The target is a bacterial DUF91 domain-containing protein.

Target sequence: MRVKYEIRRNYPHMIGEDRLVWERFIKEKPGFFDEVEYDVHVGEGMSMPDNWDDKDMKWAKELTQKRIDVIGFRGNEIILVEIKRRVNLATLGQVLGYKFLYEREENLVGKTKSIVIAAVADVDDRDVLGHYDIKLFIA

Starting binder: SKKVIRMANEFKAAYAPKVQAAINHLKQIKSPDELKRIKRQYIDELEAYHAKETGKIKKEMRKQGIDPGLLPLLLQ

Predicted starting complex, target first:
Amino acid sequence: MRVKYEIRRNYPHMIGEDRLVWERFIKEKPGFFDEVEYDVHVGEGMSMPDNWDDKDMKWAKELTQKRIDVIGFRGNEIILVEIKRRVNLATLGQVLGYKFLYEREENLVGKTKSIVIAAVADVDDRDVLGHYDIKLFIA
Amino acid sequence: SKKVIRMANEFKAAYAPKVQAAINHLKQIKSPDELKRIKRQYIDELEAYHAKETGKIKKEMRKQGIDPGLLPLLLQ
Repeated sequence: MRVKYEIRRNYPHMIGEDRLVWERFIKEKPGFFDEVEYDVHVGEGMSMPDNWDDKDMKWAKELTQKRIDVIGFRGNEIILVEIKRRVNLATLGQVLGYKFLYEREENLVGKTKSIVIAAVADVDDRDVLGHYDIKLFIA
Repeated sequence: SKKVIRMANEFKAAYAPKVQAAINHLKQIKSPDELKRIKRQYIDELEAYHAKETGKIKKEMRKQGIDPGLLPLLLQ
């Protein structure tokens, strides 16, 4: 569900250091988003044994899907947000994978943007993210 | 690396029964509010288990000089 972009008592999926990074970003950029949605599930989930019936496969999908930390809404923009303490090349894989899955499932191909919010990023990681048109914010 | 592959296979063999047990419990819940609450608990629990166990495998991969980014291929 879309909720107000603000500091909250709880975040559904966000734990530890990621929470601290996110809260610093909200404080530094209050009003960056109009609304947000937390813990957005995408994809088919983990593979299960082939002998499971369709009903159990459907349940497994719901229980094991990948989860996007935050989707931000700003005007007409839909922005997929990945929050990390430290960026690495696996971060790129997550961002690109989540964008692909979300856009396909929502029929929004080419219509979303992705950002990374992190505490730390090396110059090379910044350059790689920039090459893929992923904005990086340090918080 | 036979150890990394064995660890990945052991994880898969342990993970599916956990998912099945969660499904079996959720099928018995009649209250929509309880179903939503308990489903959320299982999602969080399964993610925590996955992160913990794959973390052990990634640590072993690094020890052997194997890129941990390859782990998803082993878990398919």

Every structure and binding outcome here is a computed prediction, and none has been measured.

## Position 20

Q: Binder Q20, on helix 1, rests against target W52 and hydrogen-bonds to target D56. What does Q20K do?

A: It is predicted to strengthen binding. Lysine keeps the W52 contact and forms a salt bridge with D56, so the gain probably comes from pairing opposite charges. This variant becomes the template, the design on which further substitutions are made.

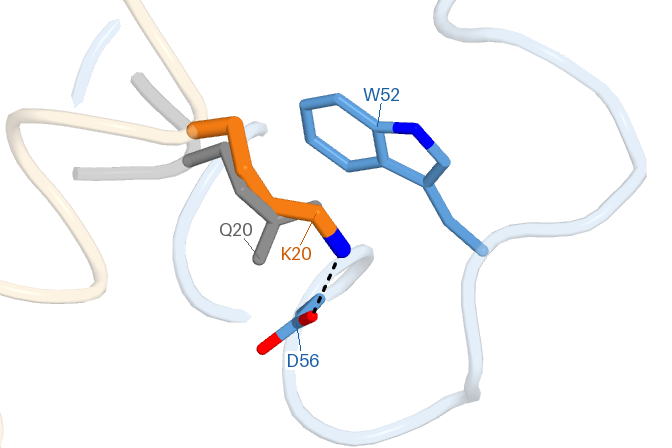
Q20K beside target W52 and D56, with the old side chain gray, the new one orange and target residues blue. Dashes in these pictures mark polar contacts in a single prediction; the description keeps to bonds found in a majority of the models.

## Positions 26 and 35

Q: Binder L26, on helix 1, contacts target W59 and L63, while L35, on helix 2, grazes W59. How does L26F with L35V fare?

A: The pair is inferior by the score and is dropped. F26 keeps both partners, but V35 has no lasting target contact, and binder K39 loses its packing against W59. Either substitution could be responsible.

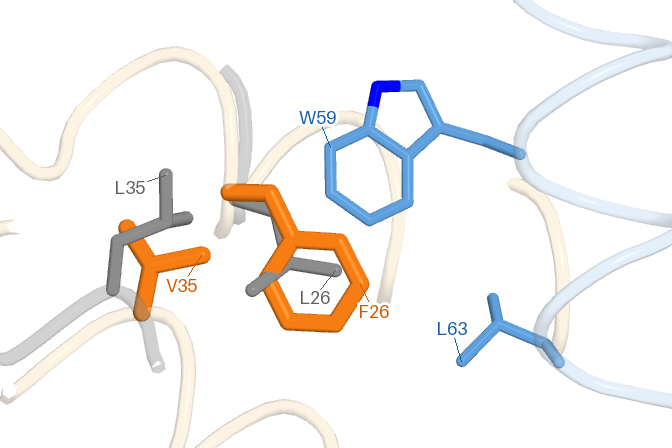
L26F and L35V with target W59 and L63.

## Positions 40 and 43

Q: On the template's helix 2, R40 has no stable partner, and I43 lies against target L63 and R67. What happens with R40M and I43M?

A: The variant is predicted to bind more tightly and becomes the template. Both methionines reach target H41, and M43 retains L63 and R67. Flexible, nonpolar chains seem to suit this patch, though the credit cannot be divided between them.

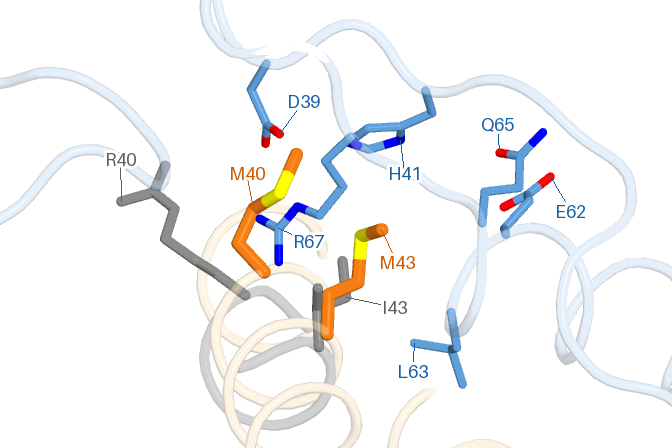
R40M and I43M near target H41, L63 and R67.

## Positions 46 and 47

Q: Further along helix 2, binder L46 touches target L63, and E47 hydrogen-bonds to H13 in a target loop. What is the effect of L46I with E47Y?

A: The predicted effect is negative, so the template stays. I46 still meets L63, but Y47 finds no steady partner, and binder Y15 loses target T64. The missing hydrogen bond is a plausible cost, although isoleucine's different shape may also matter.

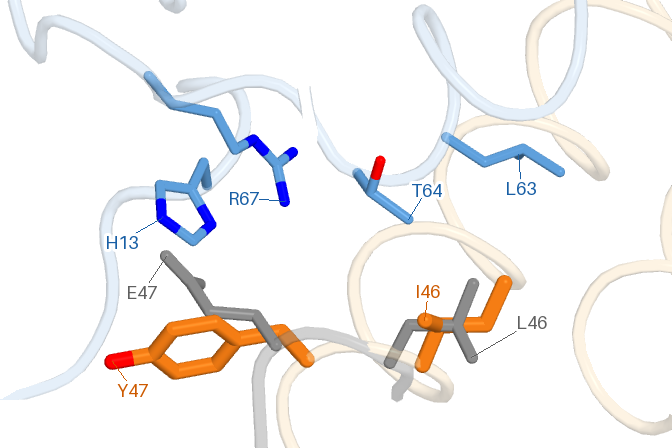
L46I and E47Y near target H13, L63, T64 and R67.

## Positions 11 and 42

Q: Binder F11, on helix 1, makes no consistent target contact, and Y42, on helix 2, only brushes target L63. What about F11K with Y42P?

A: The variant is far inferior by the score and is discarded. No reliable bound arrangement emerges. Proline tends to break helices, and lysine may disrupt the binder's own packing, so either could harm the fold.

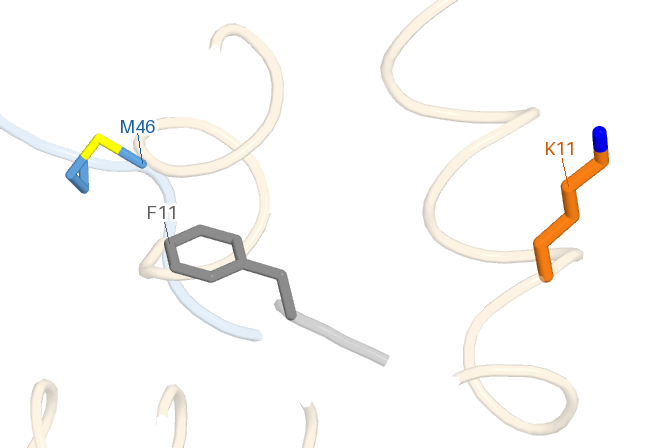
F11K near target M46, with the variant overlaid on the template's pose.

## Position 43

Q: Binder M43 nestles against target H41, L63 and R67. How does M43R compare?

A: It is predicted to bind much more weakly and is not kept. Arginine retains those contacts and adds a salt bridge to target D39, plus hydrogen bonds to H41 and the backbone of target E62. However, it also places a positive charge beside R67. Repulsion, or the cost of partly burying a charge, may outweigh the new bonds.

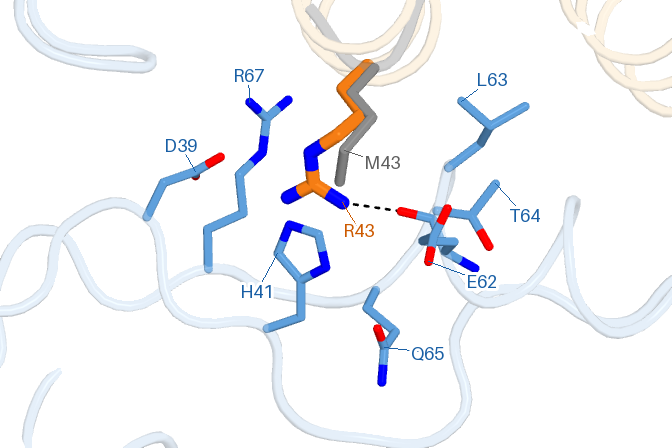
M43R among target D39, H41, E62, L63 and R67.

## Position 35

Q: Binder L35 makes only glancing contact with target W59. What does L35A do?

A: The score is essentially unchanged, and the template keeps leucine. Alanine loses that contact, and binder L46 slips off target L63. Neither contact seems to contribute much in this variant.

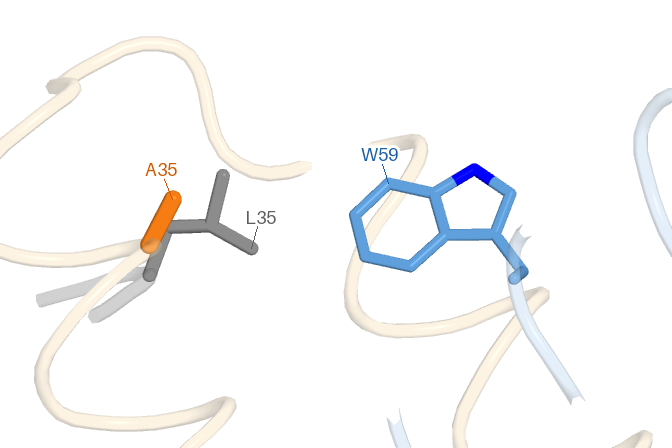
L35A beside target W59.

## Position 39

Q: Binder K39, on helix 2, forms a salt bridge with target E62. What happens with K39R?

A: Predicted binding stays about the same, so K39 remains. Arginine makes the same salt bridge, which suggests that either positive side chain can serve here.

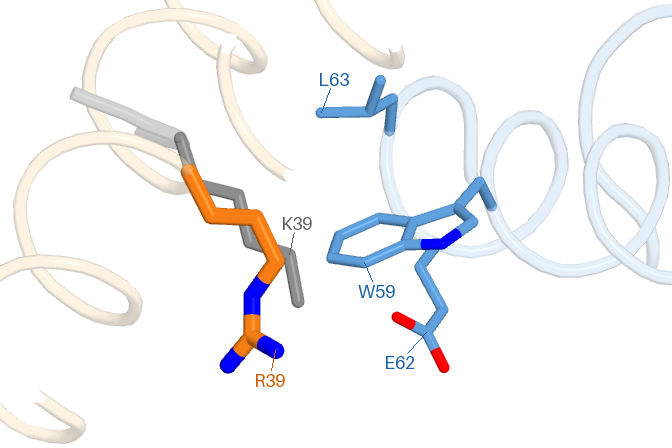
K39R near target W59, E62 and L63.

## Positions 20 and 35

Q: Binder K20 touches target W52 and pairs with D56, while L35 skims target W59. How does K20R with L35A fare?

A: The pair is predicted to weaken binding and is set aside. R20 keeps both partners and also presses against D56, which binder I23 no longer touches. Binder K27 gains target W59, while A35 loses it and binder L46 loses target L63. Since L35A alone was neutral, K20R is the likelier cause, perhaps because its bulkier tip displaces neighboring contacts.

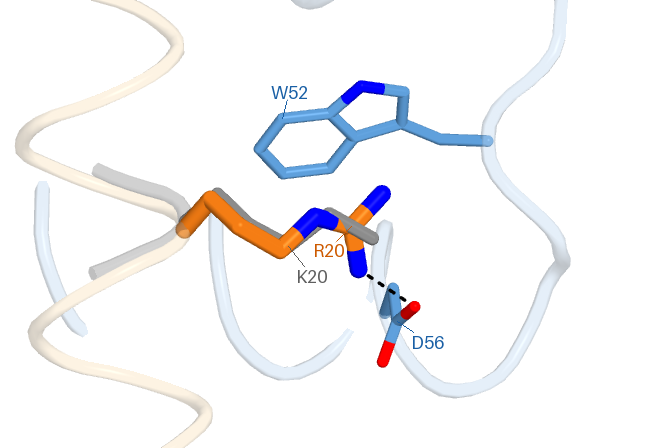
K20R beside target W52 and D56.

## Positions 39 and 47

Q: Binder K39 pairs with target E62, and binder E47 hydrogen-bonds to target H13. What follows from K39W with E47F?

A: The predicted effect is strongly negative, and the template is retained. The binder cannot be placed on the target with confidence. Two charged residues have given way to bulky aromatics, so lost polar bonds and crowding are both possible explanations.

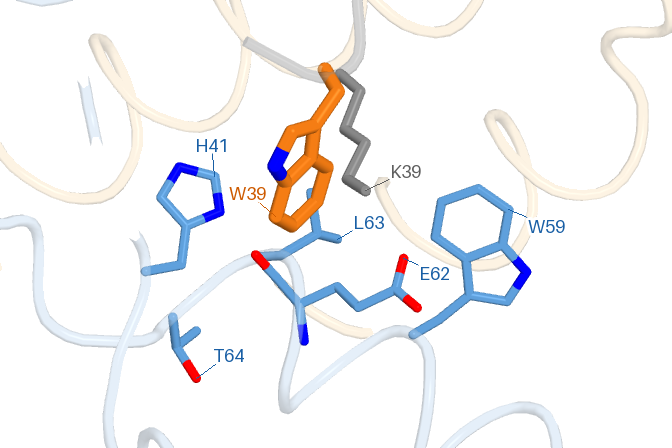
K39W near target W59, E62 and L63, with the variant superimposed on the template's pose.

## Positions 16 and 26

Q: On helix 1, binder A16 sits against P49 in a target loop, and L26 contacts target W59 and L63. What do A16M and L26F do together?

A: The variant is predicted to bind much more weakly and is dropped. M16 adds target M48, and F26 keeps its partners. Elsewhere, binder K27 gains target W59, and M43 gains a backbone hydrogen bond with target R67, but binder Y15 and H50 lose target M48 and M46, respectively. One or both larger side chains may shift how the helices sit.

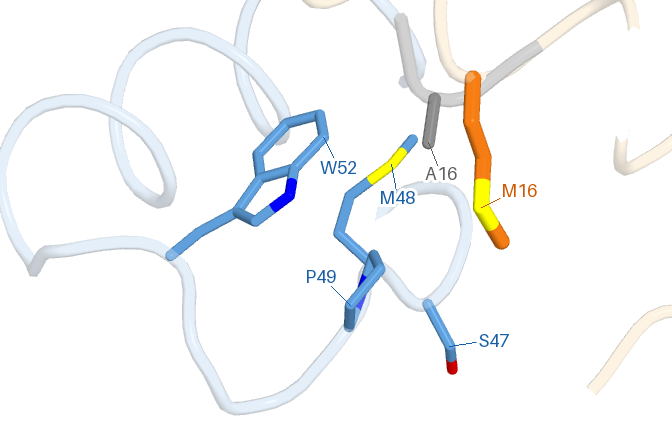
A16M near target M48, P49 and W52.

## Positions 39 and 40

Q: Binder K39 bridges to target E62, and binder M40 leans on target H41. How does K39R with M40H compare?

A: It is inferior by the score and goes no further. H40 leaves H41 and only grazes target P12, D39 and R67, while R39 just brushes E62 and L63. K39R alone was neutral, which points to M40H. The stiffer, more polar histidine may fit less well than methionine.

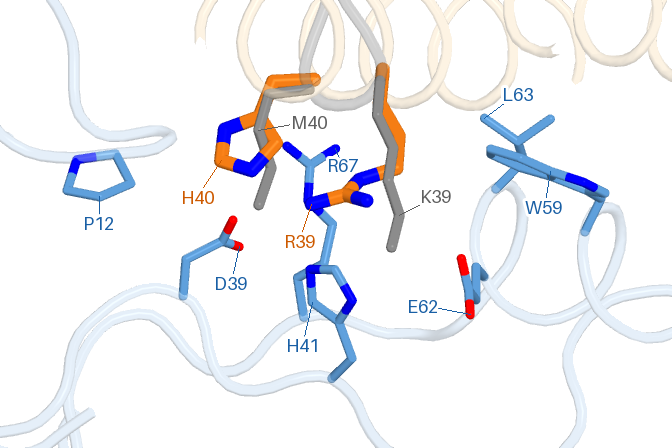
M40H and K39R near target D39, H41, E62 and R67.

## Position 46

Q: Binder L46 rests on target L63. What is the effect of L46Y?

A: It is predicted to weaken binding, so leucine stays. Tyrosine still touches L63, binder F11 gains target M46, and binder M43 gains a backbone hydrogen bond with target R67. These contacts do not explain the decline.

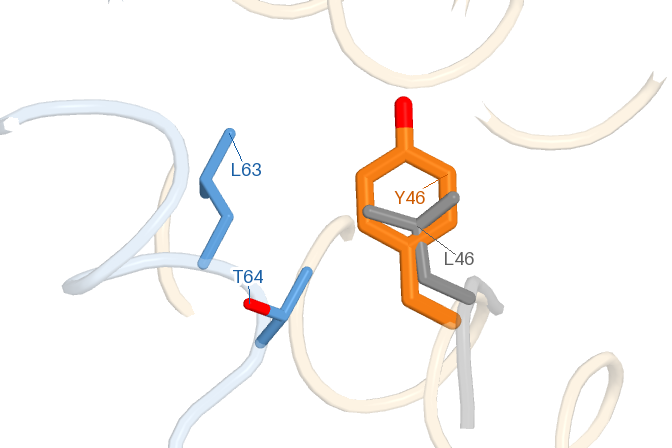
L46Y beside target L63 and T64.

## Positions 15 and 17

Q: On helix 1, binder Y15 lies against target M46, M48 and T64, while P17 has no regular target contact. What happens with Y15F and P17A?

A: The predicted effect is positive, and this variant becomes the template. F15 has the same partners, and A17 still has none, so the contacts offer no explanation. Dropping the hydroxyl may suit the methionine-rich patch, and replacing proline may steady the helix, but neither is tested alone.

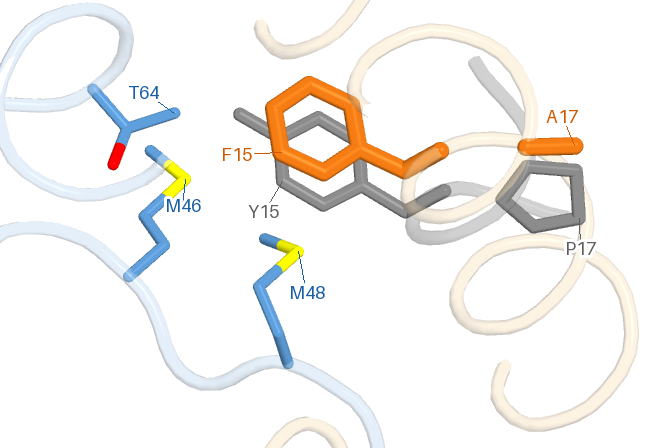
Y15F and P17A with target M46, M48 and T64.

## Positions 16 and 47

Q: Binder A16 touches target P49. In this template, E47 rests against and hydrogen-bonds to target H13, and forms a salt bridge with target R67. What about A16E with E47R?

A: The variant is far inferior by the score and is not adopted. E16 still meets P49, but R47 trades both partners for a hydrogen bond to the backbone of target Q65. Binder I23, L35 and M40 lose target W52, W59 and H41, respectively. Reversing the charge near R67 is a likely cost, and a charge against nonpolar P49 may add to it.

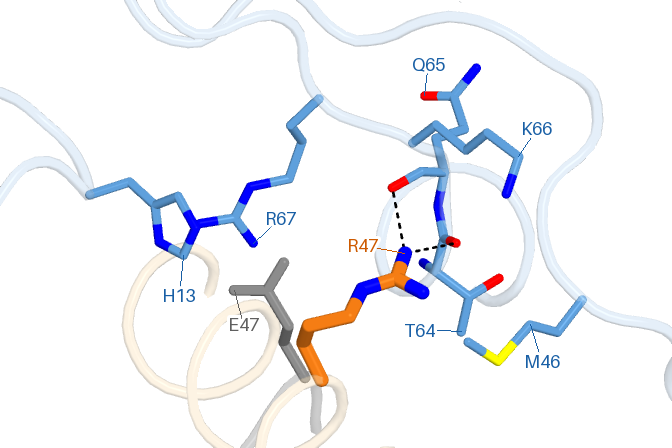
E47R near target H13, Q65 and R67.

## Positions 22 and 43

Q: Binder A22, on helix 1, lightly touches target L63, while M43 contacts target H41, L63 and R67. How does A22R with M43R fare?

A: The pair is predicted to weaken binding sharply and is discarded. R22 finds no lasting partner, and R43 packs only against L63, with its charge again close to R67. Binder I23 loses target W52, and M40 loses H41. This agrees with M43R alone, leaving the role of A22R unclear.

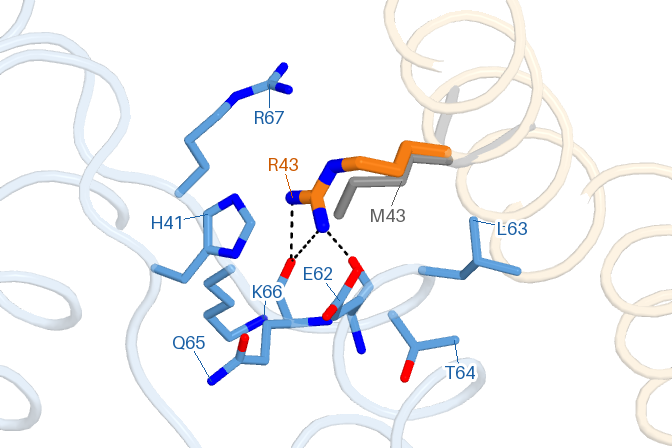
M43R near target H41, L63 and R67, with the template overlaid on the variant's pose.

## Positions 23 and 27

Q: On helix 1, binder I23 sits among target W52, D56, W59 and A60. K27 touches target K55 and forms a salt bridge with D56. What do I23N and K27W do?

A: The predicted effect is strongly negative, leaving the template in place. The model finds no convincing complex. Asparagine brings a polar group into a largely hydrophobic site, and tryptophan cannot form the salt bridge. Either loss could matter.

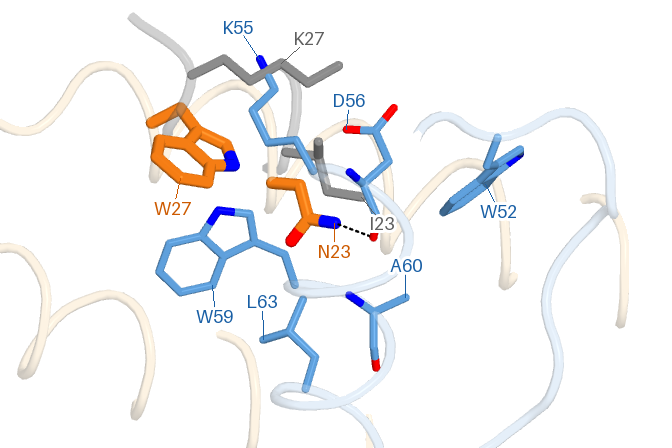
I23N and K27W near target W52, K55, D56, W59 and A60.

## Position 26

Q: Binder L26 fits against target W59 and L63. What does L26F do on its own?

A: It is predicted to bind much more weakly and is not kept. Phenylalanine keeps both partners, but binder M40 loses target H41. The ring may be too bulky to seat the binder well, which would also fit the two earlier variants containing L26F.

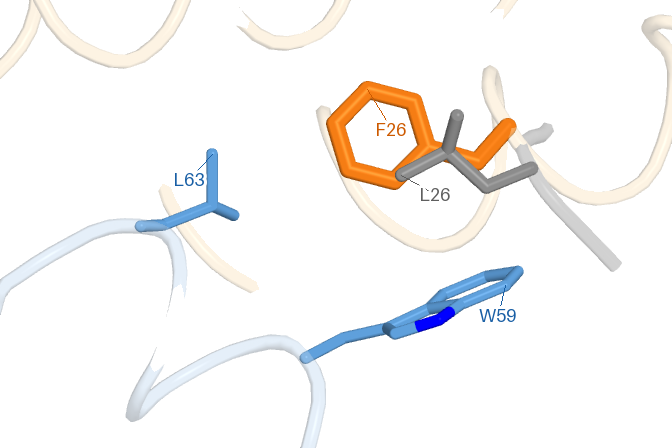
L26F beside target W59 and L63.

## Position 38

Q: Binder I38, on helix 2, has no persistent target contact. What happens with I38K?

A: The score hardly moves, and the template is unchanged. Lysine also stays clear of the target, which probably explains the tolerance, although binder I23 loses target W52.

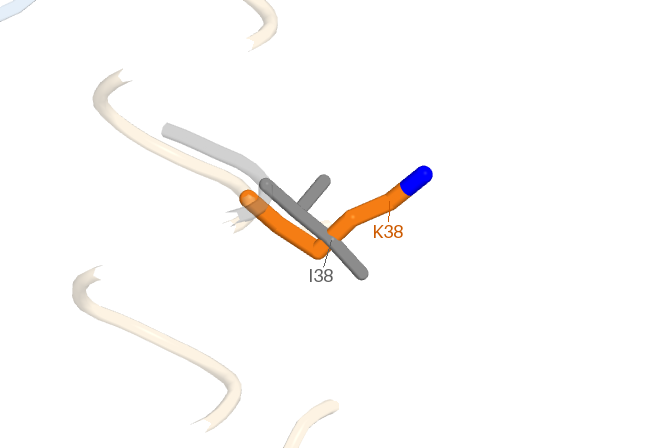
I38K, with no target residue close enough to be drawn.

## What the predictions favor

The best design carries Y15F, P17A, Q20K, R40M and I43M. It is far superior to the start by the score, and its interface is modelled with confidence.

Final binder: SKKVIRMANEFKAAFAAKVKAAINHLKQIKSPDELKRIKMQYMDELEAYHAKETGKIKKEMRKQGIDPGLLPLLLQ

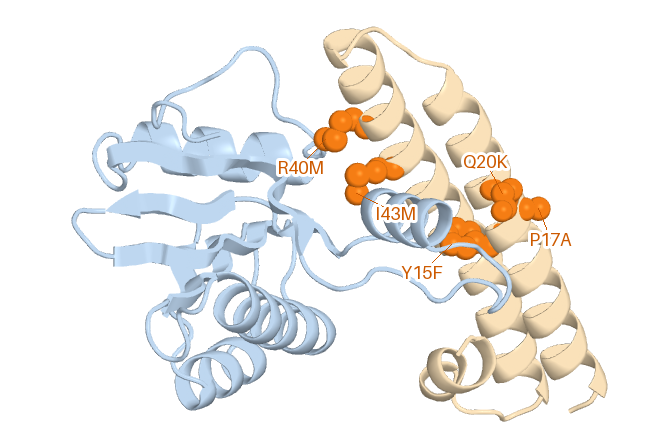
The final complex, with the target pale blue, the binder pale orange and side chains that differ from the start as orange spheres.

The predictions favor a nonpolar face flanked by matched charges. On helix 1, binder F15 covers target M46, M48 and T64, and small A16 meets P49. Binder V19, I23 and L26 cover the target surface formed by M48, W52, W59, A60 and L63. On helix 2, flexible M40 and M43 reach target H41, while M43 and L46 contact L63.

Around that face, the favored design sets binder K20 and K27 against target D56, and a positive side chain at binder position 39 against target E62. Acidic binder D44 and E47 pair with target R67, and E47 also hydrogen-bonds to target H13. Binder positions 35 and 38 appear more forgiving.

The clearest things to avoid are arginine at binder position 43 and aromatic rings at 26 or 46. Evidence from paired substitutions also argues against arginine at 20, histidine at 40, proline at 42, enlarging A16, making I23 polar or replacing E47. Against this target, fit and compatible charge appear to matter more than extra contacts.